Biochemist: The target is a DUF1376 domain-containing protein from Pseudomonadota.

Target sequence: MADLPEPLTPADCDLRDFQFMPLDVSRLRDSKLVSHVPPAQCFFAVILWCASWHQIPAASLPDDDIELARLAGFGFVVKEWKKVRSGALYGWMKCSDGRLYHPVVAEKAKDAWIAK

Starting minibinder: GEKEFALSEKTLEEFAKKYNPEDSFVIRFPFKGASKYFGALDKFVKDFRNLLLFILDIVKEGEDYTIYLRATKNPDGSITLTVLIIKKKDN

The predicted pose of the binder on its target:
Amino acid sequence: MADLPEPLTPADCDLRDFQFMPLDVSRLRDSKLVSHVPPAQCFFAVILWCASWHQIPAASLPDDDIELARLAGFGFVVKEWKKVRSGALYGWMKCSDGRLYHPVVAEKAKDAWIAK
Amino acid sequence: GEKEFALSEKTLEEFAKKYNPEDSFVIRFPFKGASKYFGALDKFVKDFRNLLLFILDIVKEGEDYTIYLRATKNPDGSITLTVLIIKKKDN
């Protein structure tokens, strides 16, 4: 069994003082999110990018549908979250700390963390 | 120079009419729906996706803008997505 990759941001990466997440438009344009993912799932993908910006570590999400539903704005209605999960988590990868990371958000998070 | 919009089908039309490449913009998407309006969600998020595609088009034509995002969870459980479209500099 191949090992999971290392977390993409430092464990103490805390960007909660940075209220706005920069959007990498060129990476978004090159990805298949907007052209191949159903519209509802695109919206929740963006919501989760923003939610991850203020997680610790930044650019990570818990791999837990209950928590993901809350972060994506579904409250406790996990069944509805599961209908959009596949597209909403487009581009996320599981890392060795058991959390999900988005490589593009992580690059921006590391840049912001160093500038801090 | 900042102009504000709320998410709707008319918001895209208003943004297109008011778009000026010399301006910076703030677009706010007040989304009350995931916890309250699951059945009506499709149209609302399609408008968001179309706006996102429009934003990608204007950035593609010129690299004059920086885009920032923030999702704010409101006290009533709704979410406001804020999109900042910031003009980088005059040419």

Structural biologist: Every structure and binding effect we discuss is computed, not measured.

Biochemist: What happens with Arg49→Gln and Leu81→Asn in the binder?

Structural biologist: Predicted affinity is far lower, so the starting design remains our baseline. There, Arg49 in helix 2 rests on target Pro39, and Leu81 in strand 4 meets target Val46 and Ile47. The mutant cannot be placed reliably. Polar asparagine may suit that greasy patch badly, but either swap could be responsible.

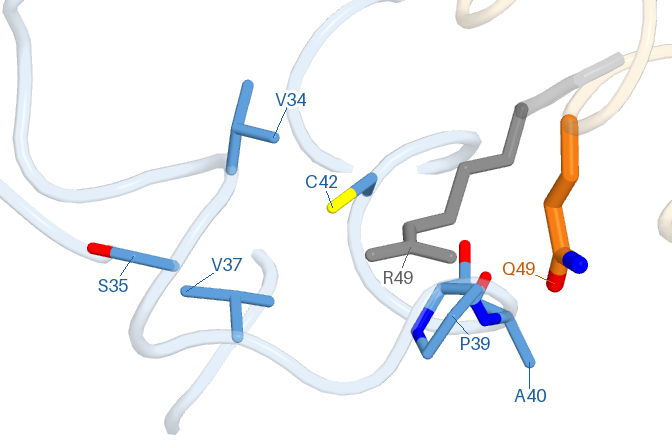
Binder Arg49→Gln near target Val34, Pro39 and Cys42, with the old side chain gray, the new one orange and target residues blue. Throughout, dashed lines are the polar contacts of just the one model drawn; some don't hold up in repeat predictions, and the text doesn't count them.

Biochemist: And Val45→Tyr with Arg70→Gln?

Structural biologist: This is a better predicted binder and becomes the baseline. Tyr45, in helix 2, keeps valine's contacts with target Pro39, Ala40 and Phe43 and adds Phe44. Gln70, in strand 3, still hydrogen-bonds to target Gln19. The larger ring plausibly covers the aromatic patch better, though the swaps share the credit.

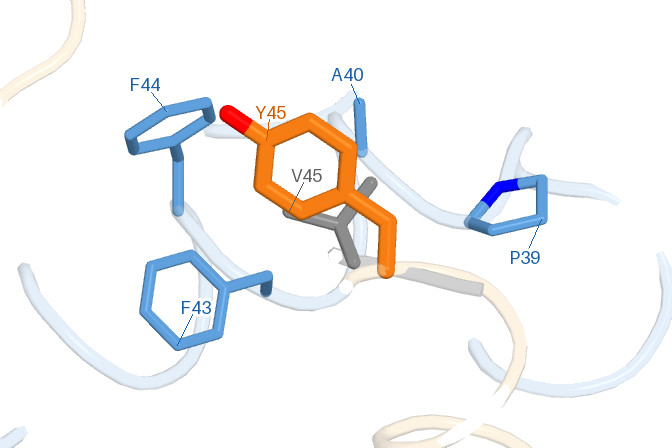
Binder Val45→Tyr beside target Pro39, Ala40, Phe43 and Phe44.

Biochemist: What about Arg49→Phe and Leu84→Phe?

Structural biologist: The mutant is a much poorer predicted binder. Phe49 reaches beyond target Pro39 to Cys42, Phe43 and Val46, while position 84 in strand 4 stays against target Phe20. Elsewhere, binder Ala34 loses a backbone hydrogen bond to target Gly73, so the added bulk may shift the fit.

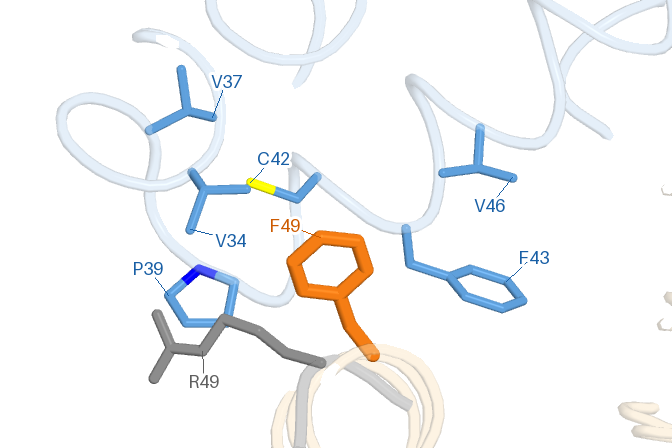
Binder Arg49→Phe with target Pro39, Cys42, Phe43 and Val46.

Biochemist: How do Tyr45→Met and Arg49→Met fare?

Structural biologist: They give far lower predicted affinity. Both positions let go of target Pro39: Met45 keeps tyrosine's other partners, and Met49 touches target Cys42 instead. Covering that proline may matter.

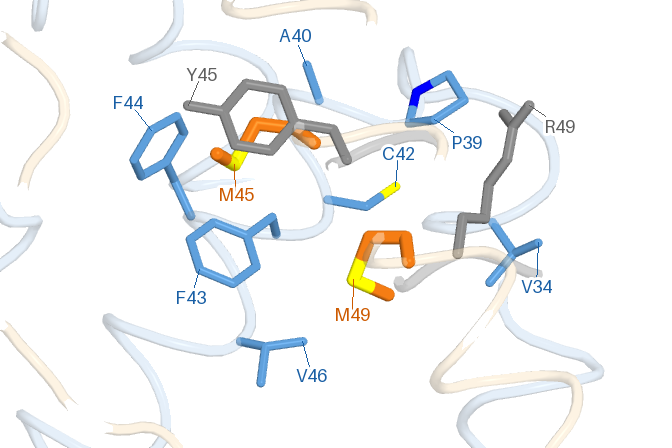
Binder Tyr45→Met and Arg49→Met around target Pro39, Cys42 and Phe43.

Biochemist: Suppose the swaps are Phe44→Met and Tyr45→Arg.

Structural biologist: Predicted affinity is much lower, and no dependable bound arrangement emerges. In the baseline, both of these helix 2 rings lean on target Phe43. Flexible chains, one of them charged, probably match that nonpolar surface poorly.

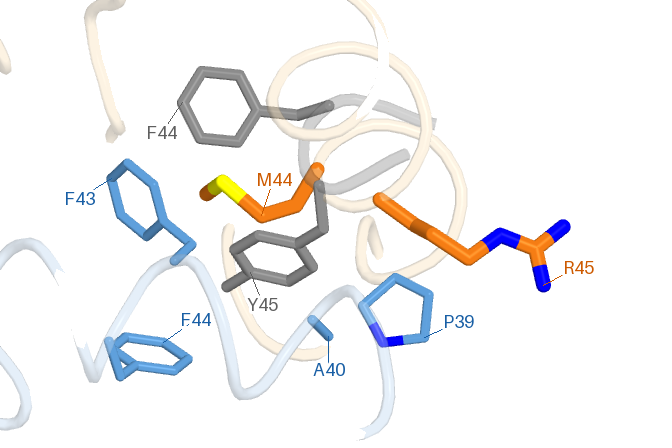
Binder Phe44→Met and Tyr45→Arg near target Pro39, Phe43 and Phe44.

Biochemist: What do Phe48→Met and Leu52→Ala do?

Structural biologist: They make a far poorer predicted binder. From helix 2, Phe48 normally meets target Cys42, Phe43 and Val46, and Leu52 meets target Leu28 and Val34. The mutant's placement is uncertain, so I can only infer that it misses their hydrophobic bulk.

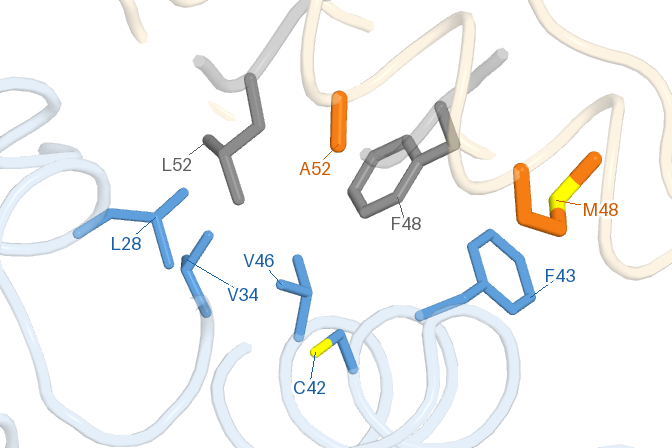
Binder Phe48→Met and Leu52→Ala with target Leu28, Val34, Phe43 and Val46.

Biochemist: And Tyr19→Leu with Tyr68→Leu?

Structural biologist: Predicted affinity is higher, and both swaps join the baseline. Binder loop position 19 has no stable contact before or after. Leu68, in strand 3, lies against target Phe20 and Pro22 as tyrosine did, so a ring seems unnecessary there. These contacts don't explain the gain.

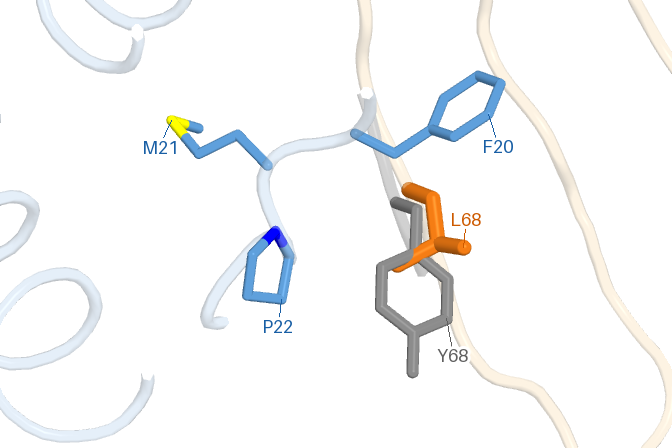
Binder Tyr68→Leu beside target Phe20, Met21 and Pro22.

Biochemist: What comes of Ala34→Asp and Lys46→Glu?

Structural biologist: Predicted affinity is about the same, so the baseline stays. In the binder's loop, Asp34 gives up the backbone hydrogen bond to target Gly73, but binder Gly33 takes it over, perhaps compensating. In helix 2, Glu46 only grazes target Pro39, where lysine rested.

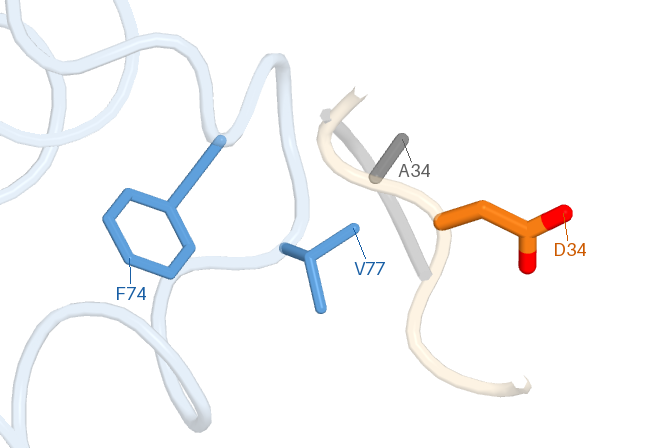
Binder Ala34→Asp near target Phe74 and Val77.

Biochemist: How about Phe38→Leu and Leu56→Met?

Structural biologist: This is a comparable predicted binder, and neither swap is kept. Loop residue 38 loses target Phe74 and Glu80. Met56, in helix 2, retains target Leu28 and Arg29 and adds Val34. Loss and gain may cancel, or both may be minor.

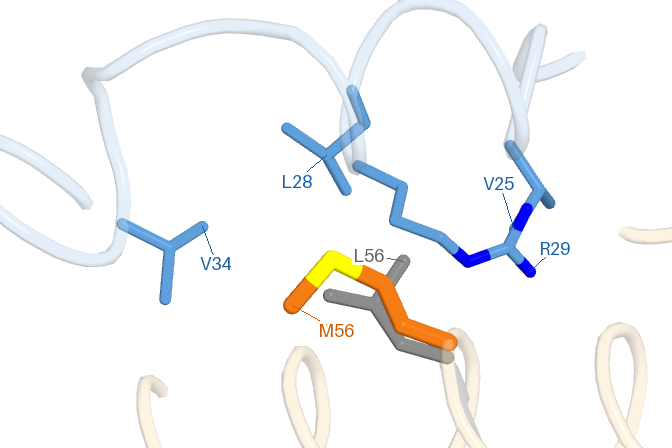
Binder Leu56→Met with target Leu28, Arg29 and Val34.

Biochemist: And Arg49→Val together with Leu69→Phe?

Structural biologist: That pair has far lower predicted affinity. Val49 keeps target Pro39 but trades Val34 for Cys42. Phe69, in strand 3, preserves the backbone hydrogen bond to target Met21 and adds packing against Met21 and Val46. Every mutant so far lacking binder Arg49 fares badly, which suggests its long, charged side chain matters, though it never changes alone.

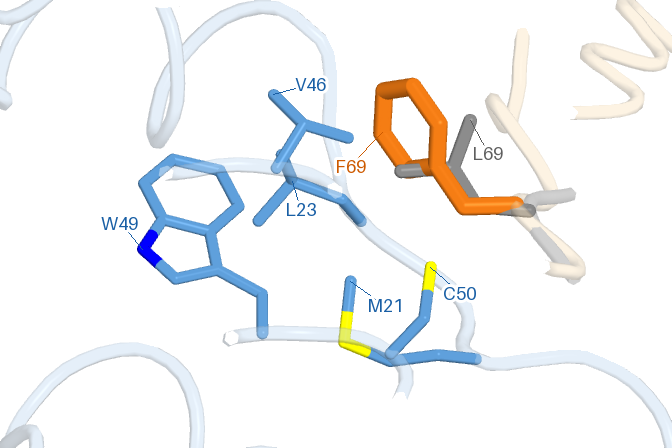
Binder Leu69→Phe among target Met21, Leu23, Val46 and Cys50.

Biochemist: What about Ala34→Glu and Ile79→His?

Structural biologist: They yield a better predicted binder, our new baseline. Glu34 lies against target Phe74 and Val77, perhaps because it reaches farther than alanine or aspartate, while binder Gly33 supplies the backbone bond to target Gly73. His79, in strand 4, keeps target Gly73 but leaves Ile47, which binder Phe31 picks up. Either swap could drive the gain.

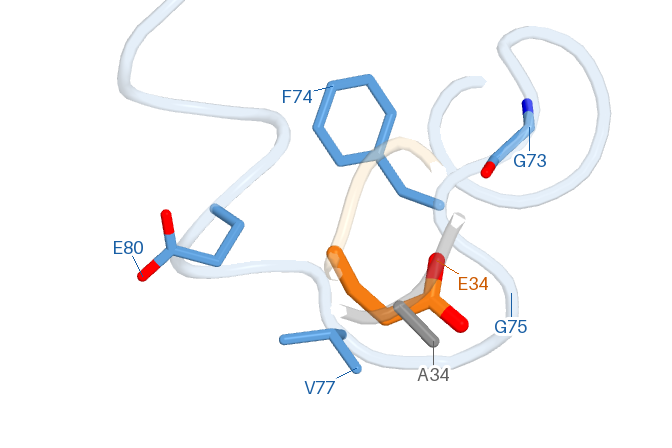
Binder Ala34→Glu beside target Gly73, Phe74 and Val77.

Biochemist: What follows from Phe29→Trp and Gly33→Leu?

Structural biologist: Predicted affinity is lower. Trp29, in strand 2, scarcely reaches target Phe43, which phenylalanine sat against. Leu33 exchanges the backbone bond to target Gly73 for contact with target Phe44 and Phe74, while binder Phe31 loses target Phe44. The larger residues may disturb the aromatic cluster.

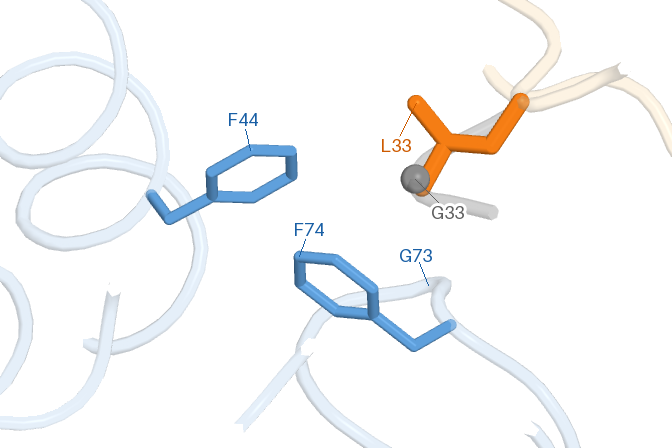
Binder Gly33→Leu with target Phe44, Gly73 and Phe74.

Biochemist: And Gly33→Ile with Leu56→Ile?

Structural biologist: Predicted affinity hardly moves, and the baseline stands. Ile33 makes the same exchange as leucine, so glycine's hydrogen bond appears replaceable. Ile56 still touches target Leu28 and Arg29, though its backbone no longer hydrogen-bonds to the latter.

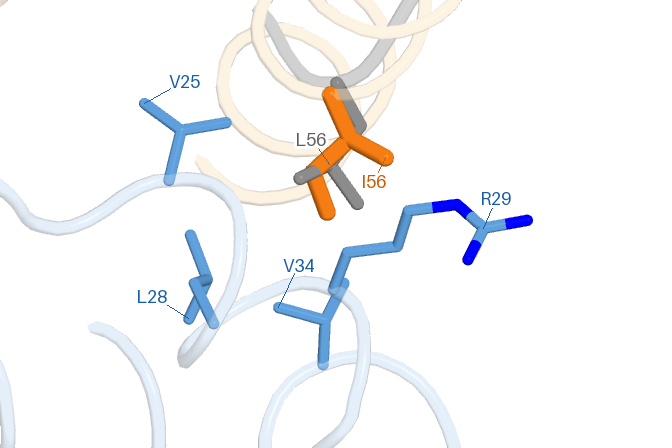
Binder Leu56→Ile near target Val25, Leu28, Arg29 and Val34.

Biochemist: How does the mutant with Phe44→Val and Val59→Tyr do?

Structural biologist: It is a poorer predicted binder. Val44 loses target Phe43, while loop residue Tyr59 keeps target Val25 and adds Ser26. The missing ring at binder position 44 is a plausible cause, consistent with the earlier methionine mutant, but neither isolates it.

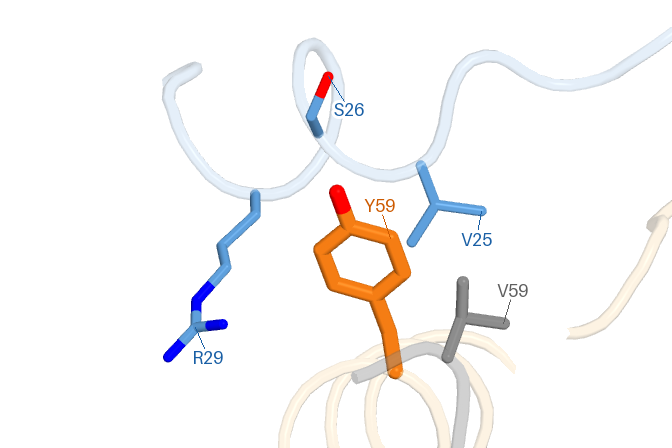
Binder Val59→Tyr beside target Val25, Ser26 and Arg29.

Biochemist: What about Leu56→Ile with Ile67→Val?

Structural biologist: Predicted affinity is essentially unchanged, so neither is adopted. Ile56 again loses its hydrogen bond to target Arg29. Val67, in strand 3, maintains backbone pairing with target Leu23 and also touches Val25. Both isoleucine and valine favor strands, which may explain the tolerance.

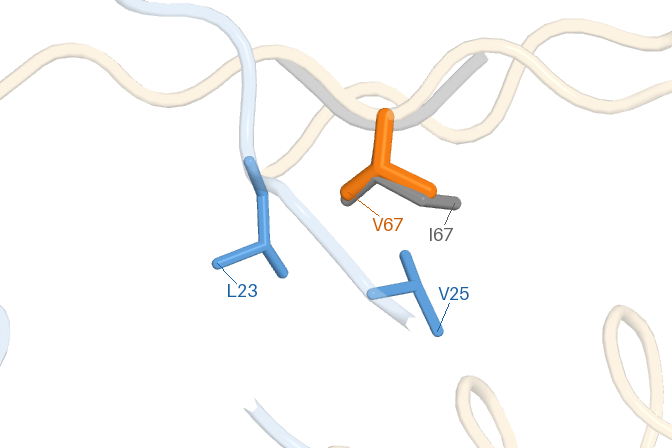
Binder Ile67→Val with target Leu23 and Val25.

Biochemist: And Phe31→Asn with Gln70→Gly?

Structural biologist: The result is a much poorer predicted binder. Phe31, in strand 2, spans target Phe43, Phe44 and Ile47, whereas asparagine keeps only Phe43. Gly70 merely brushes target Phe20, where glutamine packed. Lost hydrophobic cover and a floppier strand could both contribute.

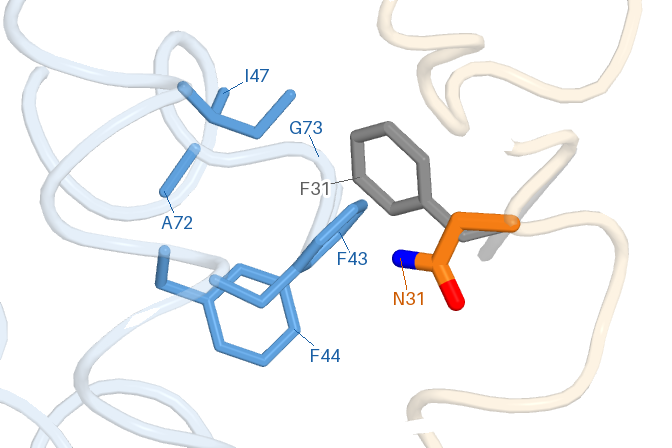
Binder Phe31→Asn near target Phe43, Phe44 and Ile47.

Biochemist: What do Asn50→Lys and Leu56→Ile give?

Structural biologist: They give similar predicted affinity, leaving the baseline in place. Position 50 in helix 2 has no lasting target contact with either side chain. Ile56 once more keeps its packing without the hydrogen bond, suggesting that bond is dispensable.

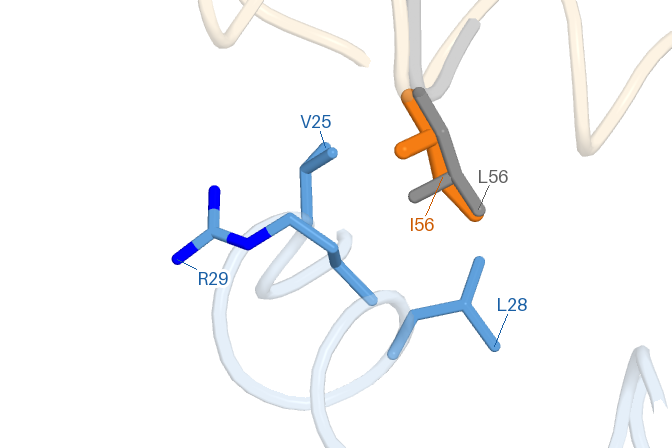
Binder Leu56→Ile beside target Val25, Leu28 and Arg29.

Biochemist: Which design is best overall?

Structural biologist: The one carrying Tyr19→Leu, Ala34→Glu, Val45→Tyr, Tyr68→Leu, Arg70→Gln and Ile79→His. It is a far better predicted binder than the start, with a confidently modelled interface.

Its sequence: GEKEFALSEKTLEEFAKKLNPEDSFVIRFPFKGESKYFGALDKFYKDFRNLLLFILDIVKEGEDYTILLQATKNPDGSHTLTVLIIKKKDN

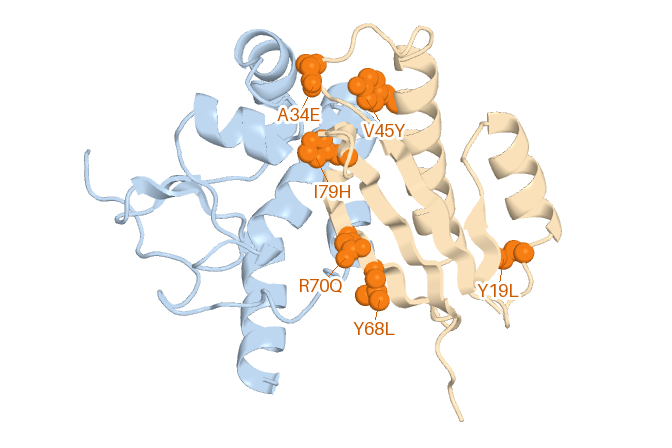
The whole final complex, with the target pale blue, the binder pale orange and side chains that differ from the start as orange spheres.

Biochemist: So what does this target want from a binder?

Structural biologist: The predictions favor broad hydrophobic cover of the target helix bearing Phe43, Phe44, Val46 and Ile47. The binder provides it with phenylalanines at 29, 31, 44 and 48, tyrosine at 45 and leucine at 81. They also favor keeping binder Arg49 beside target Val34 and Pro39, with aliphatic side chains at binder 52 and 56 toward target Val34 and Leu28.

Along strand 3, binder residues 67 and 69 pair through their backbones with target Leu23 and Met21. Medium-sized hydrophobic side chains suit binder 67 to 69, followed by glutamine at 70. Near the target loop around Gly73 and Phe74, binder Glu34 and His79 are favored as a pair.

Since the swaps come in pairs, single-position lessons remain inferences. Still, the predictions argue against replacing Arg49, shrinking the central aromatics or putting small polar residues at binder 31 and 81. Nor do they reward bulk for its own sake: mutants with phenylalanine at binder 49 or 69 gain contacts there yet have far lower predicted affinity.